# Recognizing a tryptophan and an acidic helix on a DUF1476 protein

A lone tryptophan marked the site on the target, a DUF1476 domain-containing protein from Planctomycetota. Its indole ring projected from one helix, close to a second helix rich in glutamate and aspartate. The binder was a nanobody of 113 residues. All structures and binding effects described here were computed, and none was measured.

Target sequence: MSESGFERREEGFEAKFQAEGDQKFRLEMRRDKLFAQWVSGQLELSGEDAEDYAKTVIRADLQEPGDQDVIAKVQADLAAKGIEISAAELQEELDLCAEDAAAENG

Starting nanobody: QVQLQESGGGLVQPGGSLRLSCAASGTSFSLDDMGWYRQAPGKERELVASIFNPNNTVYAESVEGRFTISRDNVKNTLYLQMNSLKPEDTAMYYCRDRRGKSWGQGTQVTVSS

Computed backbone of the complex, before any changes:
């Protein structure tokens, strides 16, 4: 008799419940990754540096509800390199990234 | 007001190759923020590949290693080189100016075994 552990049954229920939350989380993470890739191109980052930058973007987004902290962080990072992109344009790019993230899951 | 016209689609055997072109004309566009999307019958449109500046490209997992996006700023043309085509790549392919939110009319790619 195969006896899946009791943790497997609990994880099965949690996995189903988490799958719905995981999809929203995955879409948000995918959006943020795409946005960070776009910003990394503006900053001329590549490879490991671009991956490290992406983590800082995701971390900023996770700290507070809404996108304002992410936009402010990215704008400051760009400004430090002499690149001026308005908050409105950054918000528009983030929204485009959200569209692209949703399309990749369809 | 950008106008986008895709071309290069057609019927091809599995394992074959096609090169799609997207000619951009008009004003106020940038090949540095454009992409290719596709829509298969009964499915939603999905991202295939994007350019986000000279050296930053993104590919859908399903096409990575097989498709290459590129551009020619002199000809104002975006390209998608599609190699090792599979029946699952059958779709209408569109280019998009992401900033201007403009779409082309699409070019059909059919990979038939």
């Amino acid at each position: 008799m195969s006896e899946s552990g009791f943790e497997r049954r609990e994880e099965g229920f949690e996995a189903k419940f988490q799958a719905e939350g995981d999809q929203k989380f995955r879409l948000e993470m995918r959006r943020d990754k795409l946005f960070a890739q776009w910003v990394s191109g503006q900053l001329e980052l590549s490879g490991e540096d671009a991956e490290d930058y992406a983590k800082t973007v995701i971390r900023a987004d996770l700290q507070e509800p809404g996108d304002q902290d992410v936009i402010a962080k990215v704008q400051a990072d760009l400004a430090a390199k002499g690149i001026e992109i308005s908050a409105a344009e950054l918000q528009e790019e983030l929204d485009l990234c959200a569209e692209d993230a949703a399309a990749e899951n369809g | 007001q950008v106008q986008l016209q895709e071309s290069g689609g057609g019927l091809v055997q599995p394992g074959g190759s096609l090169r799609l072109s997207c000619a951009a004309s008009g004003t106020s566009f940038s090949l540095d923020d454009m992409g290719w999307y596709r829509q298969a019958p009964g499915k939603e449109r999905e991202l295939v590949a994007s350019i986000f500046n000279p050296n930053n490209t993104v590919y859908a997992e399903s096409v990575e290693g097989r498709f290459t996006i590129s551009r020619d700023n002199v000809k104002n043309t975006l390209y998608l080189q599609m190699n090792s085509l599979k029946p699952e790549d059958t779709a209408m392919y569109y280019c998009r100016d992401r900033r201007g939110k403009s779409w082309g009319q699409g070019t059909q790619v059919t990979v038939s075994s």

Numbering runs sequentially along each chain and follows no antibody scheme. At the start, the binder's CDR2 residues F52, N56 and V58 faced the target's L34, Q37, W38 and G41. The CDR3 arginines R96, R98 and R99 formed salt bridges along the acidic helix, while framework residues Y37 and L47 rested on the target's D100. Each variant was made from the current lead, the best design up to that point, and compared with it.

## CDR2 and the tryptophan helix

With N to L at position 56, the predicted affinity for the target fell. The binder's N56 had hydrogen-bonded to the backbone of the target's Q37 and lain against G41. Leucine cannot make that bond, but the variant had no reliable placement, so the cause remained uncertain.

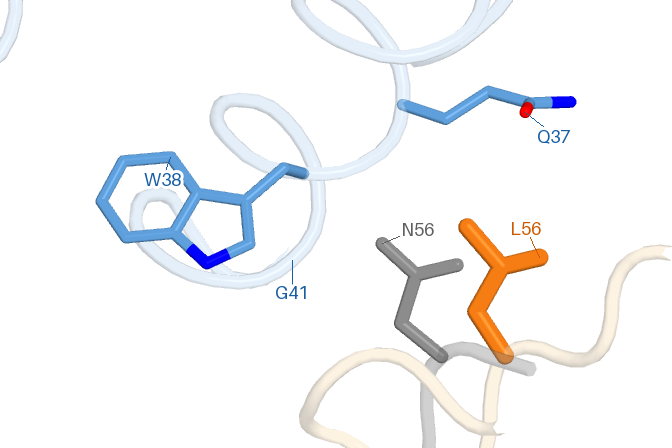
N to L at position 56 near the target's Q37, W38 and G41, with the old side chain gray, the new one orange and target residues blue. The close-ups each come from a single predicted structure, whose polar contacts are dashed; the text counts only contacts that most of the models share.

The variant with F to K at position 52 and R to W at position 99 was predicted to be a severely impaired binder. It gave up both the ring that lay on the target's Q37 and W38 and the charge that paired with E93. No dependable pose emerged, and either substitution could have been responsible.

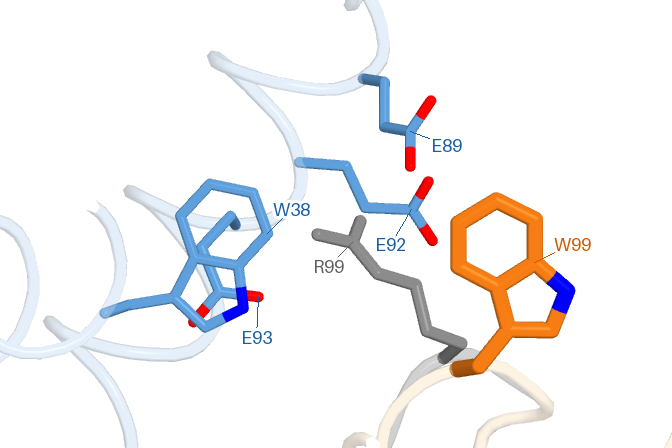
R to W at position 99, overlaid on the earlier pose, near the target's W38, E89, E92 and E93.

There was reason to expect that F to H at position 52, with R to E at position 99, made binding weaker. Histidine offered the target's W38 a smaller, more polar ring, and glutamate would probably be repelled by the target's E93. Neither idea could be checked, since the complex was poorly defined.

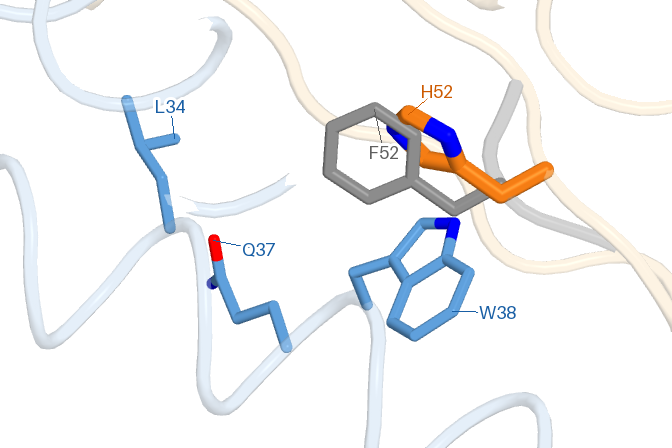
F to H at position 52, overlaid on the earlier pose, near the target's L34, Q37 and W38.

N to Y at position 53 was likely neutral for binding, by the computed comparison. The asparagine had only grazed the target's G41 and Q42. The tyrosine residue made a backbone hydrogen bond to Q42, without evident benefit, and the starting design remained the current lead.

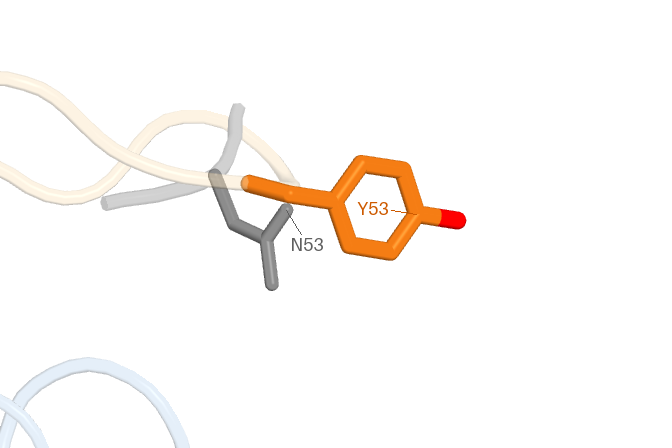
N to Y at position 53, with the old binder overlaid on the new pose and no target residue near enough to draw.

With F to K at position 52, N to Y at position 53 and R to W at position 99, the predicted affinity fell sharply. Adding tyrosine did not rescue the earlier lysine and tryptophan pair. The binder again lacked both its ring on the target's W38 and the R99 salt bridge, and its position was unresolved.

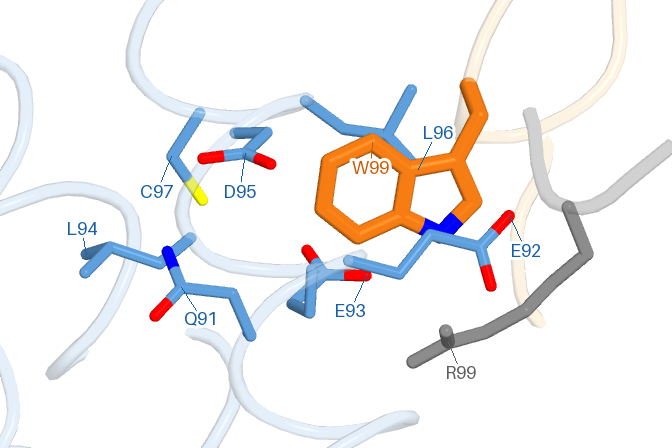
R to W at position 99, overlaid on the earlier pose, beside the target's Q91 to C97.

The variant with F to Y at position 52 and N to G at position 53 was a predicted improvement and became the current lead. Y52 kept a ring against the target's W38, exchanged contact with Q37 for L34, and hydrogen-bonded to D100. It thus reached both helices, a plausible source of the gain. G53 only brushed W38 and Q42, although its contribution could not be separated.

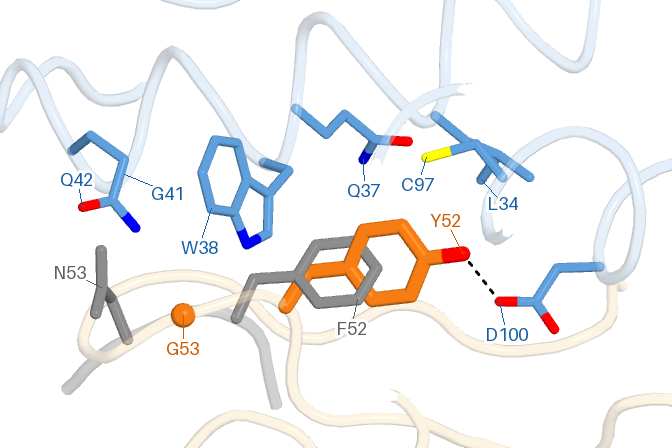
F to Y at position 52 and N to G at position 53, with the target's L34, Q37, W38, G41, Q42, C97 and D100.

## CDR2 and the CDR3 arginines

Together, N to H at position 55, V to Y at position 58 and R to W at position 99 were expected to make binding much weaker. The original residues had supplied a hydrogen bond to the backbone of the target's G41, packing on L34 and Q37, and a salt bridge to E93. Three bulkier rings may have been hard to accommodate, but no credible pose showed how they sat.

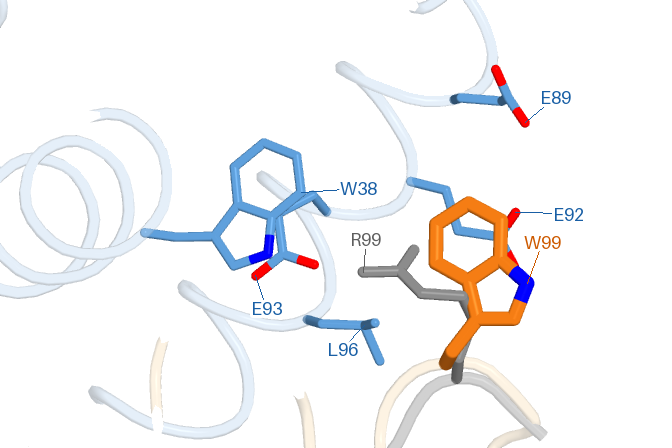
R to W at position 99 near the target's W38, E89, E92, E93 and L96.

Y to K at position 52, with R to G at positions 96 and 98, was predicted to be highly detrimental. The arginines had paired with the target's E93, E99 and D100, and glycine has no side chain to replace them. The tyrosine's packing and hydrogen bond were given up too, and the binder found no settled position.

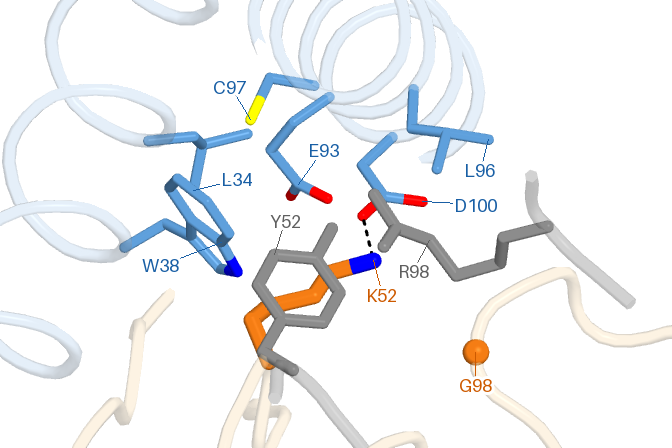
Y to K at position 52 and R to G at position 98, with the target's L34, W38, E93, L96, C97 and D100.

With N to V at position 56, the predicted affinity rose, and this variant became the current lead. Valine packed against the target's Q37, where asparagine had bonded to the backbone. That hydrogen bond was evidently dispensable here. Leucine's earlier setback had come with different residues at binder positions 52 and 53, so either side-chain shape or context could explain the contrast.

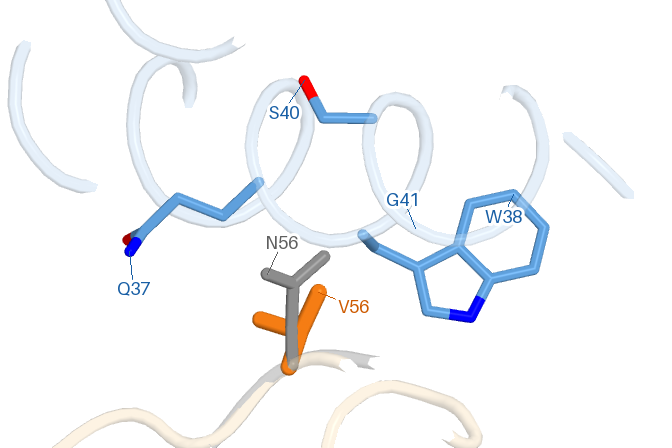
N to V at position 56, with the target's Q37, W38, S40 and G41.

The variant with Y to H at position 52 and G to V at position 53 was predicted to be an equivalent binder and was not retained. Histidine still touched the target's W38 but lost L34, C97 and the hydrogen bond to D100, while V53 made a backbone hydrogen bond to Q42. The binder's V56 moved from Q37 to W38, G41 and Q42, and V58 left L34. Gains and losses seemed to cancel.

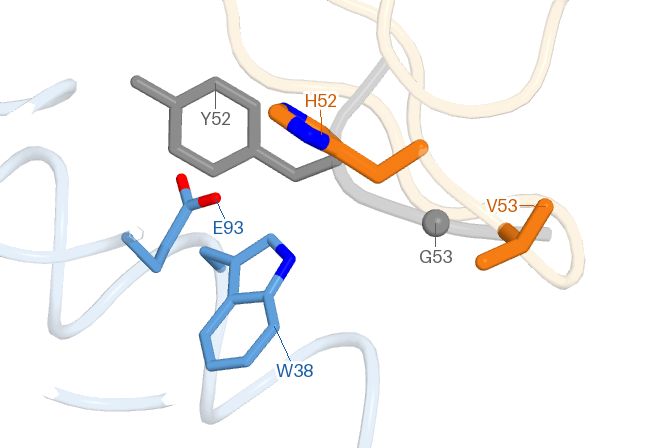
Y to H at position 52 and G to V at position 53 near the target's W38 and E93, with the old binder overlaid on the new pose.

There was reason to expect that G to Y at position 53, with R to W at position 99, made binding far weaker. G53 had scarcely met the target, whereas R99 had paired with its E93 and lain along L96. The variant could not be placed with confidence. Since tyrosine at 53 had been tolerated before, suspicion fell mainly on the tryptophan.

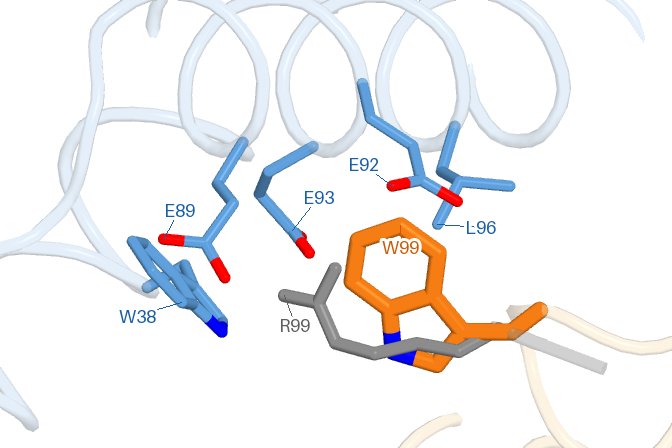
R to W at position 99, overlaid on the earlier pose, near the target's W38, E89, E92, E93 and L96.

The combination of F to S at position 29, Y to K at position 52 and G to Y at position 53 was predicted to be beneficial and became the current lead. K52 still packed on the target's W38 and formed salt bridges with E93 and D100, giving up L34 and C97. Lysine suited this spot chemically, with a hydrocarbon stem for the ring and a charged tip for the acids. Y53 covered G41 and Q42, while position 29 made no lasting contact before or after.

The pose also shifted. The binder's Y37 moved from the target's D100 to E99, L47 gained contact with E99, and R96 lost its salt bridge. No substitution could take sole credit, but every earlier K52 variant had also removed CDR3 arginine, which may have masked the lysine's value.

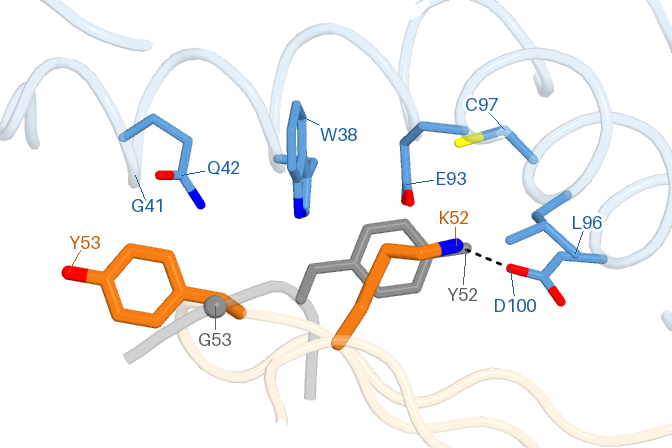
Y to K at position 52 and G to Y at position 53, with the target's W38, G41, Q42, E93, L96, C97 and D100.

## CDR1 and the flanks of the tryptophan

With D to Q at position 33 and V to I at position 58, the predicted affinity dropped steeply. Q33 replaced a like-charge approach to the target's E93 with a hydrogen bond, which looked favorable. However, I58 touched only L34, whereas valine had also reached D100 and E104. That lost packing may have mattered, though the contacts did not fully explain so large a decline.

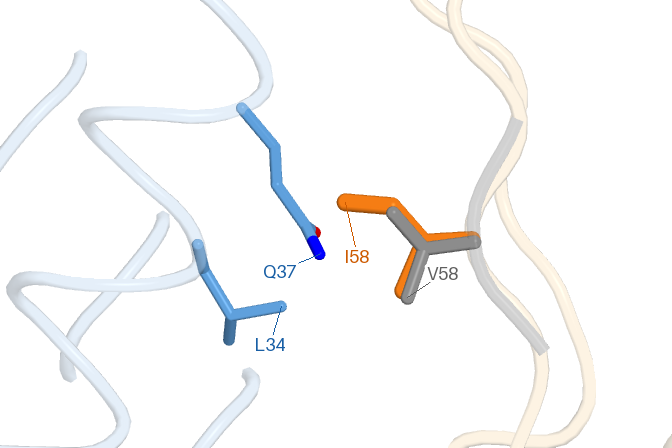
V to I at position 58 near the target's L34 and Q37, with the old binder overlaid on the new pose.

The variant with Y to V at position 53 and R to K at position 99 was predicted to be a badly impaired binder, with no trustworthy pose. Y53 had covered the target's G41 and Q42, and R99 in the current lead lay against W38. Lysine kept the charge but lacked arginine's flat guanidinium group, and valine offered less surface than tyrosine. Either loss might have counted.

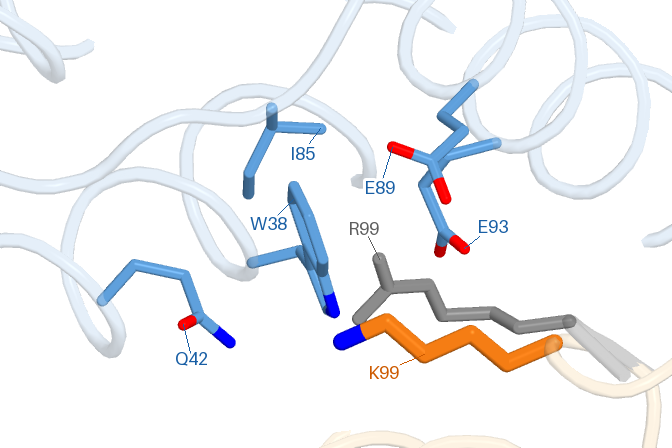
R to K at position 99, overlaid on the earlier pose, near the target's W38, Q42, I85, E89 and E93.

D to R at position 32, D to N at position 33 and Y to F at position 53 were together expected to make binding much weaker. D32 had hydrogen-bonded to the target's Q42, D33 had sat near E93, and Y53 had packed on G41 and Q42. The variant's placement was uncertain. Making CDR1 more positive did not guarantee a gain, even against an acidic surface.

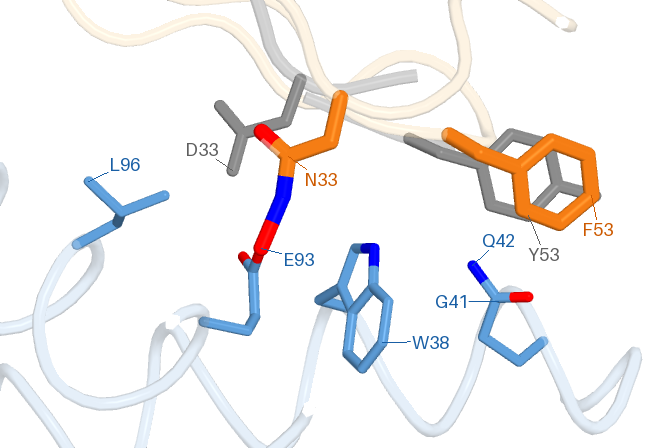
Y to F at position 53 and D to N at position 33, with the target's W38, G41, Q42, E93 and L96.

R to V at position 99 was predicted to be strongly detrimental. Arginine had packed on the target's W38, whereas valine made no persistent contact. This substitution isolated position 99 and suggested that arginine's reach, shape or charge mattered, consistent with the setback in every variant that had replaced it.

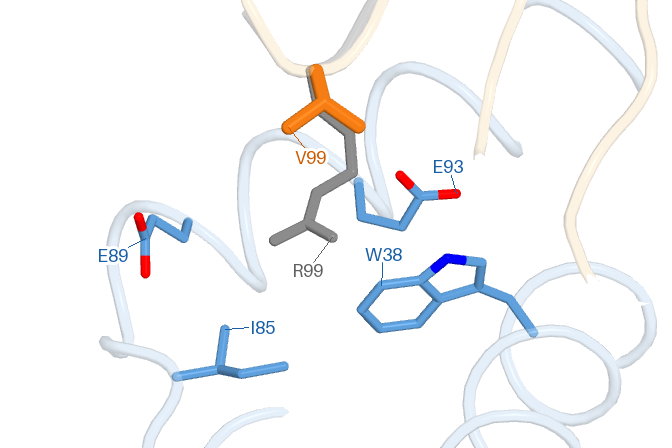
R to V at position 99, with the target's W38, I85, E89 and E93.

## Contacts with L34 and the acidic helix

With V to W at position 58, the predicted affinity fell markedly. Valine had fitted among the target's L34, D100 and E104, where the helices approached each other. An indole was probably too large for that space, although no well-defined complex was available to show a clash.

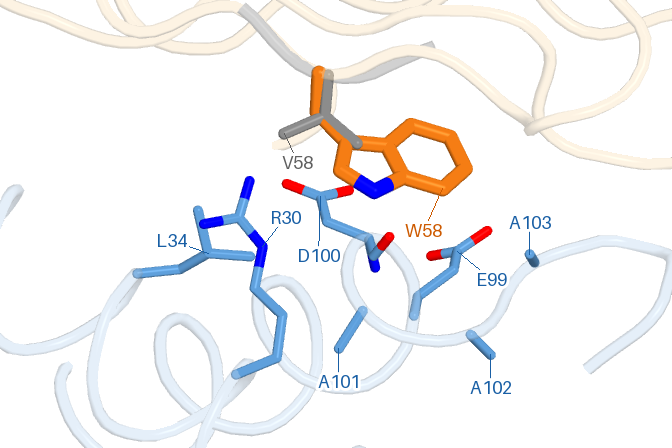
V to W at position 58, with the target's R30, L34 and E99 to A103.

The variant with V to L at position 56 and R to E at position 96 was a predicted improvement and became the current lead. L56 kept contact with the target's Q37 and extended to L34. The binder's R96 had by then only skimmed the target's L96 and E99, and its replacement made no steady contact. Elsewhere, the binder's D33 gained packing on the target's E93 and L96, D32 came near the like charge of E93, and P54 left G41.

Leucine's longer reach may have helped, though its effect was not isolated. The same residue had been unfavorable in the starting design, which suggested that its value depended on its neighbors and the pose.

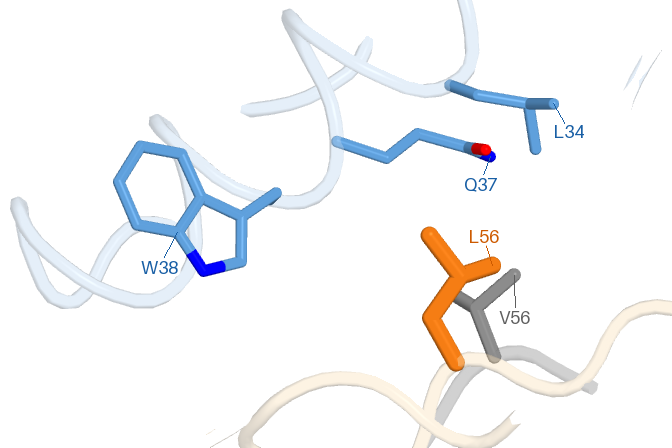
V to L at position 56, with the target's L34, Q37 and W38.

There was reason to expect that K to F at position 52, with Y to N at position 53, made binding far weaker. Both restored starting residues, yet no convincing pose was found. Phenylalanine could not replace the lysine's salt bridges to the target's E93 and D100, and asparagine offered G41 less surface than tyrosine. The remodelled interface seemed to depend on one or both.

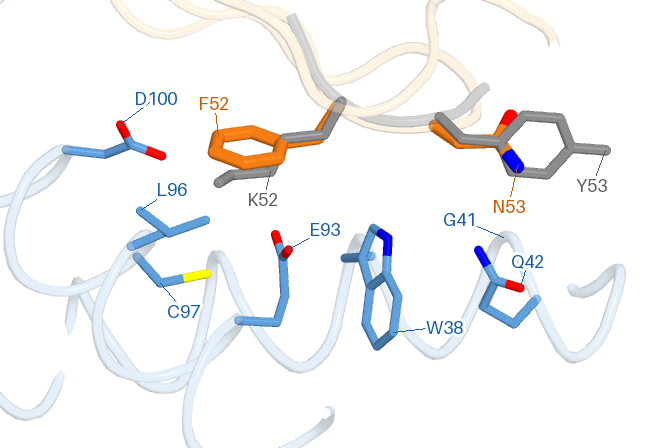
K to F at position 52 and Y to N at position 53, overlaid on the earlier pose, with the target's W38, G41, Q42, E93, L96, C97 and D100.

## The whole interface

The best design overall carried S29, K52, Y53, L56 and E96 in place of the starting residues. It was predicted to bind far better than the starting nanobody, and its interface was modelled with confidence.

Final nanobody: QVQLQESGGGLVQPGGSLRLSCAASGTSSSLDDMGWYRQAPGKERELVASIKYPNLTVYAESVEGRFTISRDNVKNTLYLQMNSLKPEDTAMYYCEDRRGKSWGQGTQVTVSS

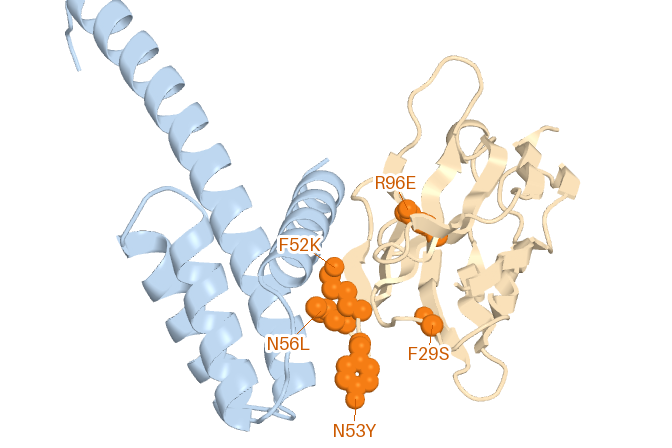
The final complex, with the target pale blue, the binder pale orange and side chains that differ from the start as orange spheres.

The predictions favored a binder that joined the two helices. Position 52 was the link, served first by tyrosine and then by a lysine that lay on the target's W38 and paired with E93 and D100. Around it they favored a broad ring at 53 over the target's G41, an aliphatic side chain at 56 against Q37 and L34, and a compact valine at 58.

Along the acidic helix, the favored design kept R98, paired with the target's E99 and D100, and R99, paired with E89 and E93, while the binder's K101 reached E92. Framework residues Y37, L47, A60 and E61 continued the contact toward the target's C terminus. Placement seemed to matter more than net charge, since the binder accepted glutamate at 96 and retained D32, which hydrogen-bonded to the target's W38 and Q42.

The predictions argued against replacing R99, enlarging V58, or returning positions 52 and 53 together to their starting residues. Less firmly, because other substitutions came with them, they also discouraged removing R98 or the CDR1 aspartates merely to simplify the pattern of charges.